# Reading a nanobody interface against a DksA/TraR zinc finger protein

The target is a bacterial zinc finger DksA/TraR C4-type domain-containing protein, possibly just one domain of it.

Target sequence: MLDKKKIKEKLETERDVLLEELRDMGKLNTDTGEWEATPEVLDAPEADQNDMADRFEDFEARSSMIKTLEPRLNNILRALKGLNRESFGKCEVCKKTIEMDRLEINPAARTCKEHLK

Starting nanobody, numbered sequentially rather than by an antibody scheme: QVQLQESGGGLVQAGGSLRLSCTTSGFTSSIRKISWFRQAPGEEREFVGAIYVSGGRTDYADSVKGRFTISRDNAKNTFYLQMNSLKTEDTAVYYCAAAVLRTLDPGEIVAGRYWGQGTQVTVSS

All structures and binding outcomes here are computed predictions, and none has been measured in an experiment.

## Round 1: R57→Y

What happens when tyrosine replaces an arginine in the nanobody's CDR2? Predicted affinity stays about the same, and the starting design is kept. R57 forms a salt bridge with target E40 but also sits near the positive target R62. Y57 only grazes target A44, and the pose shifts. Losing an attraction and a repulsion together may roughly cancel out.

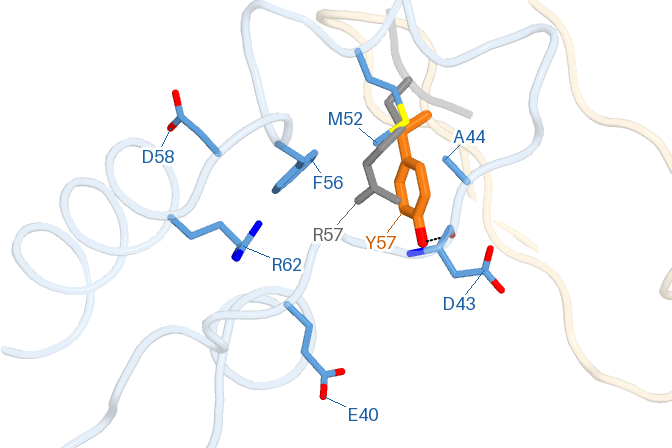
R57→Y, with the old side chain gray, the new one orange, and target residues including E40, A44 and R62 blue. Throughout, dashed lines are the polar contacts of just the one model drawn; the text follows the consensus of the predictions, so the two can differ.

## Round 2: L101→I

Does moving a side-chain branch in CDR3 matter? The modelled interaction gets stronger, making this the best design so far. L101 rests against target M65 and L69, while I101 keeps only L69. Elsewhere, binder I109 also reaches L69, binder R57 replaces K33 in pairing with target D24, and binder E108 switches its salt bridge from target R72 to R102. The benefit may lie in this wider adjustment.

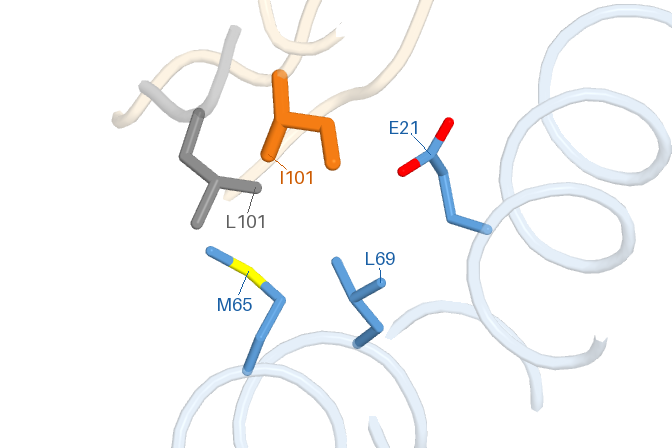
L101→I with target E21, M65 and L69.

## Round 3: A99→K

How does lysine fare in place of a CDR3 alanine? Predicted affinity decreases sharply. A99 lightly brushes target V17 and E21, whereas the lysine variant cannot be placed reliably on the target. A positive charge might seem suited to this acidic helix, but the long side chain may lack room or be costly to shield from water.

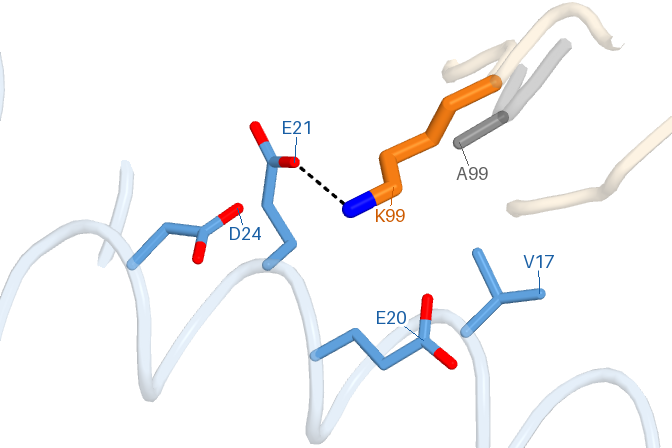
A99→K with target V17, E20, E21 and D24.

## Round 4: R32→N

What if the CDR1 arginine becomes asparagine? The substitution is predicted to impair binding. R32 pairs its charge with target E21 and lies against target M65. The shorter, neutral N32 offers a hydrogen bond to E21, which probably cannot replace both the salt bridge and the packing.

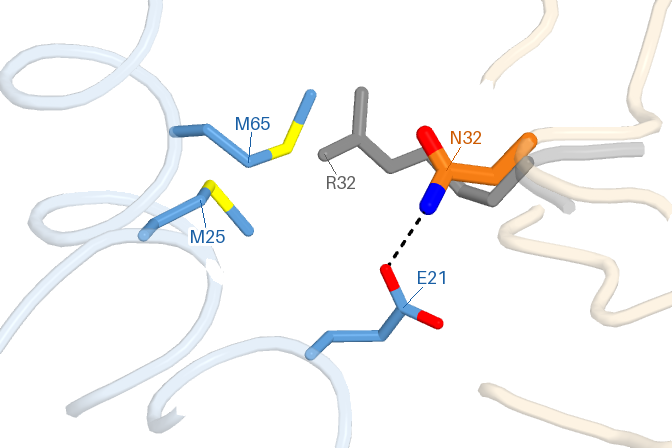
R32→N with target E21, M25 and M65.

## Round 5: L104→N and E108→D

What comes of making L104 polar and shortening E108, both in CDR3? Together they are predicted to destabilize the complex severely. In the best design so far, L104 touches target I105, while E108 forms a salt bridge with target R102 and a hydrogen bond with N106. The variant has no dependable bound arrangement. Lost hydrophobic contact and shorter reach are both plausible causes, and neither substitution can be blamed alone.

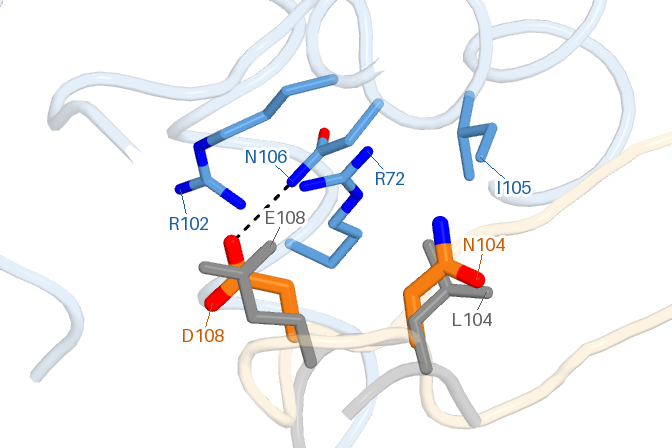
L104→N and E108→D with target R72, R102, I105 and N106.

## Round 6: G112→H

What does histidine do in place of a CDR3 glycine? The modelled interaction gets much weaker. G112 just skims target V17, and the variant's placement is too uncertain to read contacts from. Glycine may matter because it takes little space or permits a backbone shape that other residues resist.

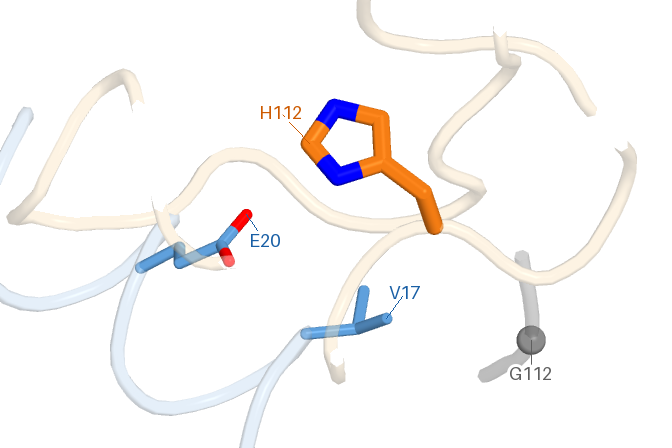
G112→H laid onto the earlier design's pose, with target V17 and E20.

## Round 7: R113→W

How does the next CDR3 position respond to tryptophan? Predicted affinity falls steeply. R113 lies along target V17 and ends in a salt bridge with target E20, matching a helix face that mixes nonpolar and acidic groups. Tryptophan cannot supply the charge, a likely problem, although no trustworthy pose emerges to confirm it.

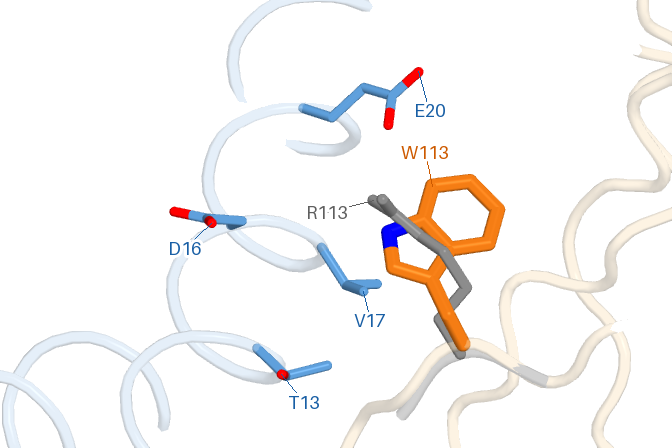
R113→W with target T13, D16, V17 and E20.

## Round 8: I101→W

And tryptophan at CDR3 position 101? It is predicted to weaken binding. W101 spreads across target M25, M65 and L69, where isoleucine meets only L69. Other contacts rearrange: binder K33 trades target E20 for D24, binder R57 loses D24, and binder L104 moves from target I105 to N106. Covering more of this hydrophobic patch may come at the expense of the fit elsewhere.

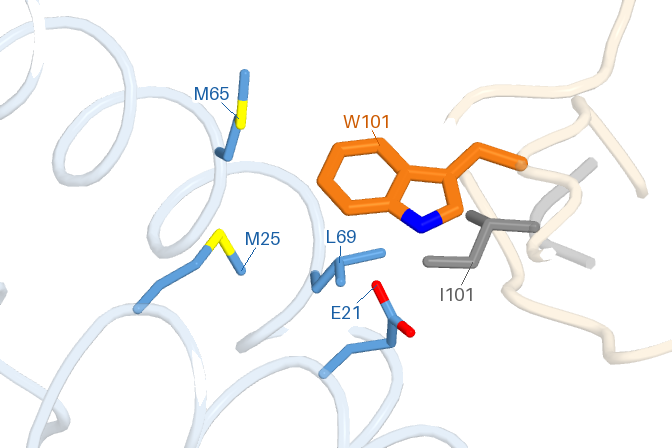
I101→W with target E21, M25, M65 and L69.

## Round 9: R32→G

What if CDR1 position 32 has no side chain at all? The complex is predicted to be far less stable, and no reliable binding mode appears. Glycine can reproduce neither arginine's salt bridge to target E21 nor its contact with target M65. It may also loosen the loop, which could explain why it costs more than asparagine.

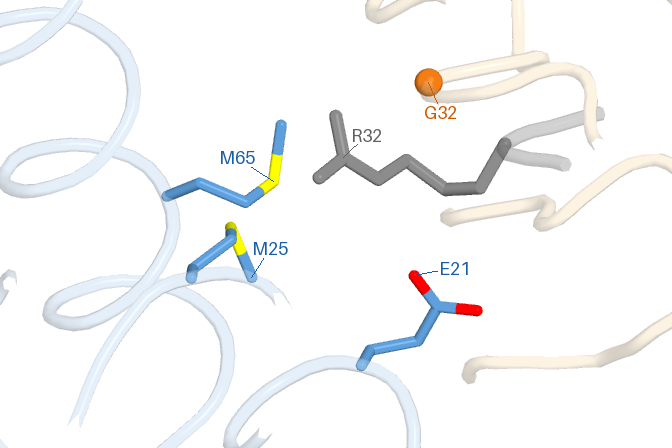
R32→G with target E21, M25 and M65.

## Round 10: R113→N

How does a small polar residue compare with arginine at CDR3 position 113? Predicted binding is greatly impaired. N113 touches target T13 in place of arginine's contact with V17 and salt bridge to E20. Binder Y52 also loses its hydrogen bond and packing with target D24. Polarity alone seems a poor substitute for charge and reach.

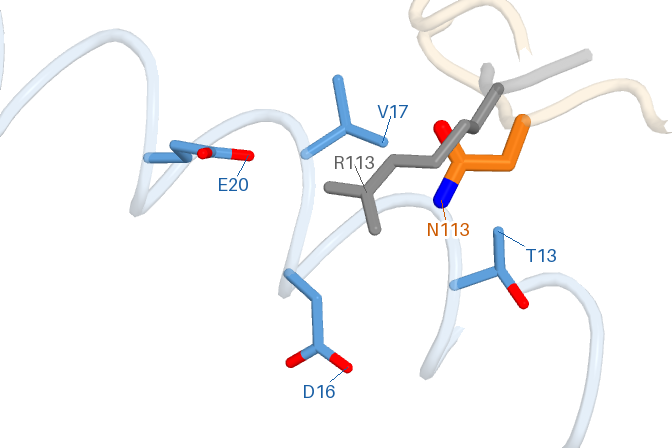
R113→N with target T13, D16, V17 and E20.

## Round 11: R32→V

What about a branched, nonpolar residue at CDR1 position 32? Predicted affinity decreases. V32 sits against target E21 but cannot pair with its charge, and the contact with target M65 is gone. Asparagine, glycine and valine all trail arginine, suggesting that this site favors a long, positive side chain.

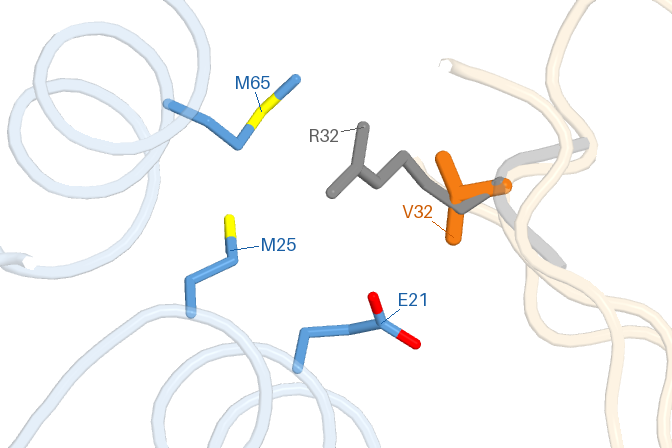
R32→V with target E21, M25 and M65.

## Round 12: G112→W

What happens with the largest side chain at CDR3 position 112? The modelled interaction gets weaker. Where glycine grazes target V17, W112 settles against target I105. Binder E108 switches from target R102 to R72, and binder R32 leaves target M65. The new hydrophobic contact apparently does not repay the cost of accommodating the ring.

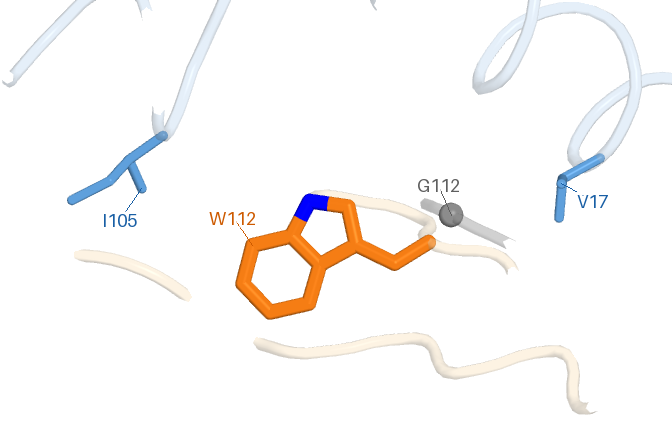
G112→W with target V17 and I105.

## Round 13: G112→Y

Does tyrosine behave differently at the same position? It is predicted to impair binding heavily, more so than tryptophan. Glycine's light touch on target V17 gives way to a complex too uncertain to interpret. Since the largest replacement does the least harm, bulk cannot be the whole explanation, and glycine's backbone freedom may contribute.

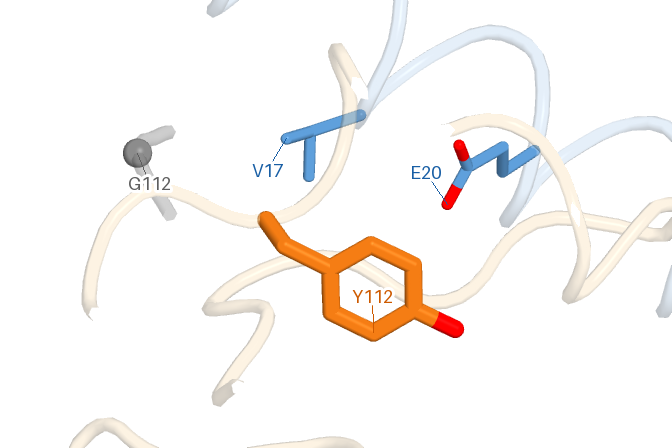
G112→Y laid onto the earlier design's pose, with target V17 and E20.

## Round 14: R113→S

How does serine fare at CDR3 position 113? The modelled interaction becomes far weaker, with no credible placement of the nanobody. Serine has neither the length that arginine lays against target V17 nor the charge it offers target E20. Like tryptophan and asparagine, it points to the value of that salt bridge.

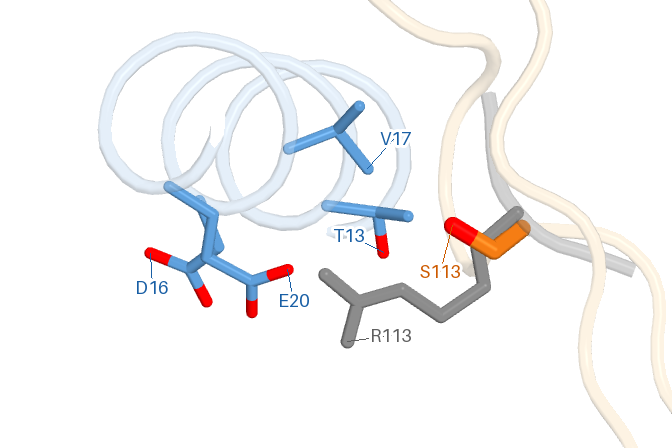
R113→S laid onto the earlier design's pose, with target T13, D16, V17 and E20.

## Round 15: A99→V

What if the alanine at CDR3 position 99 grows into valine? Predicted affinity increases greatly, and V99 joins I101 in the best design so far. Alanine hardly reaches target V17 and E21, while valine fits against both. Binder R32 also shifts from target M65 to M25, and binder D105 gains a salt bridge with target R102. Compact nonpolar bulk probably fills a gap that alanine leaves open and that long, charged lysine does not suit.

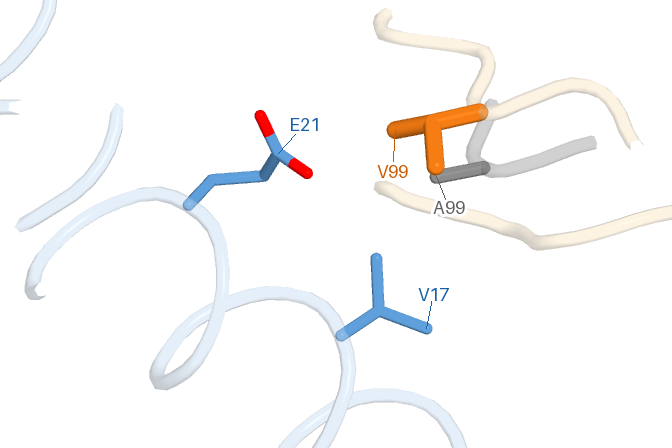
A99→V with target V17 and E21.

## Round 16: R57→N and V110→E

What follows from putting asparagine in CDR2 and glutamate in CDR3 together? The pair is predicted to stabilize the complex, and both are carried forward. Position 57 exchanges a salt bridge with target D24 for a hydrogen bond to target D58. Binder K33 picks up D24, and binder D59 no longer sits close to that like charge.

Meanwhile, V110's contact with target R72 is replaced by E110 lying near target E14, which looks repulsive and does not explain the gain. The rearranged charges around D24 may help, but neither substitution is tested alone.

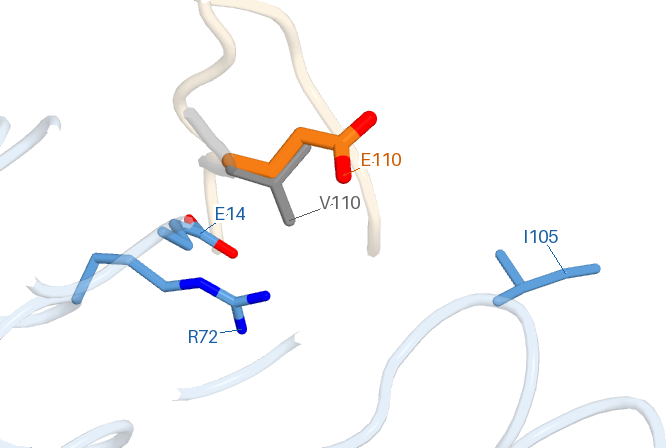
V110→E with target E14, R72 and I105.

## Round 17: P106→Q

How does glutamine compare with the proline in CDR3? Predicted affinity goes down. P106 rests on target L116. Q106 keeps that contact, hydrogen bonds to the L116 backbone and reaches target K117, but neighboring binder D105 loses its hydrogen bond to target N106. Proline's rigid ring may hold the loop in a shape worth more than the added contacts.

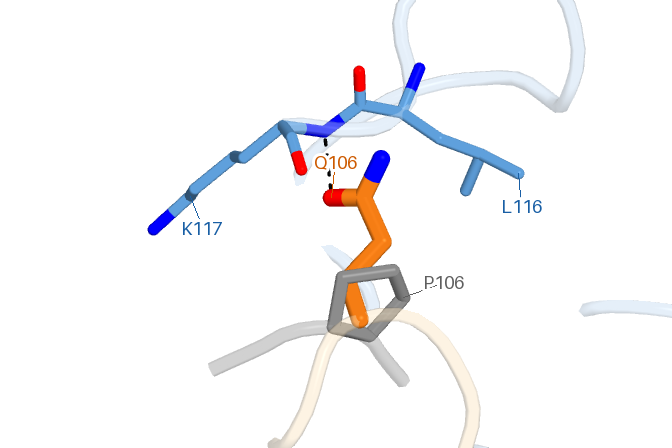
P106→Q with target L116 and K117.

## Round 18: R113→Y

What does tyrosine do at CDR3 position 113? It is predicted to destabilize the complex. In the best design so far, R113 forms salt bridges with target E20 and E21. Y113 instead leans on target V17, and that nonpolar contact seems insufficient to make up for the lost charge pairing.

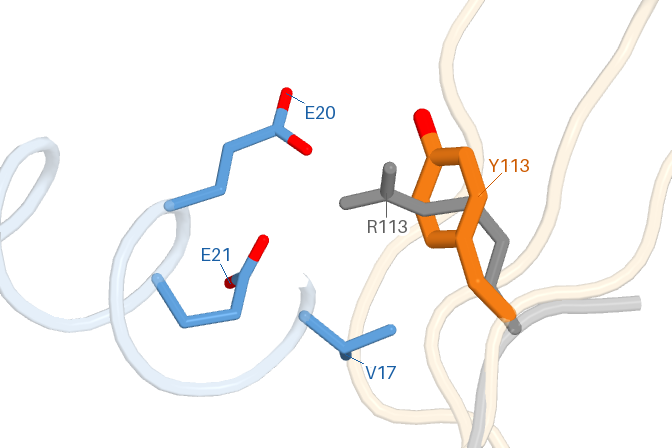
R113→Y with target V17, E20 and E21.

## The design with R57→N, A99→V, L101→I and V110→E

The best design overall comes from round 16. Its predicted binding is far stronger than that of the start, and its interface is modelled with confidence.

Final sequence: QVQLQESGGGLVQAGGSLRLSCTTSGFTSSIRKISWFRQAPGEEREFVGAIYVSGGNTDYADSVKGRFTISRDNAKNTFYLQMNSLKTEDTAVYYCAAVVIRTLDPGEIEAGRYWGQGTQVTVSS

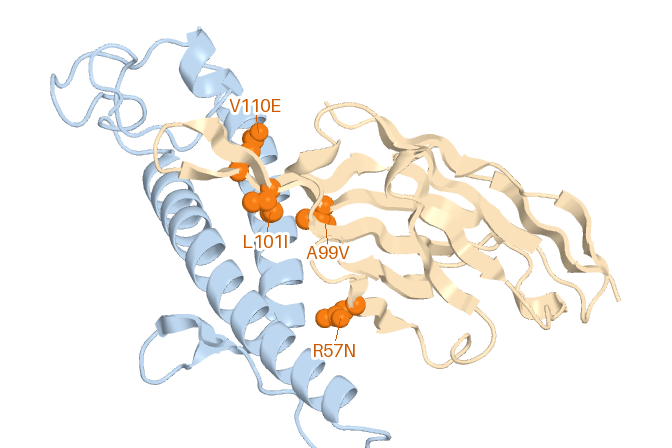
The whole final complex, with the target pale blue, the binder pale orange and side chains that differ from the start as orange spheres.

## What this target wants from a binder

The predictions favor long, positive side chains facing the target's acidic helix. Binder R32 pairs with target E21, binder K33 with E21 and D24, and binder R113 with E20 and E21. Every replacement tried at 32 or 113 lowers predicted affinity, whether small, polar or hydrophobic.

Beside these charges, they favor compact, branched nonpolar residues: valine at binder position 99, against that same helix, and isoleucine at 101, against target L69. Further along CDR3, binder L104, D105 and P106 meet the target patch of R102, N106 and L116. Binder E108 and I109 gather around target R72, and binder A111 touches target E14 and L18. This stretch matches acids to the target's arginines and nonpolar groups to its leucines, though most of its positions are not tested individually. Binder N57 and E110 are supported only as a pair.

On the binder, the predictions argue against lysine at 99, tryptophan at 101, glutamine for P106, aromatic rings in place of G112, and L104→N combined with E108→D. Several of these touch more of the target and still weaken the modelled interaction, so an added contact is best weighed against the charge pairs and loop shape it may disturb.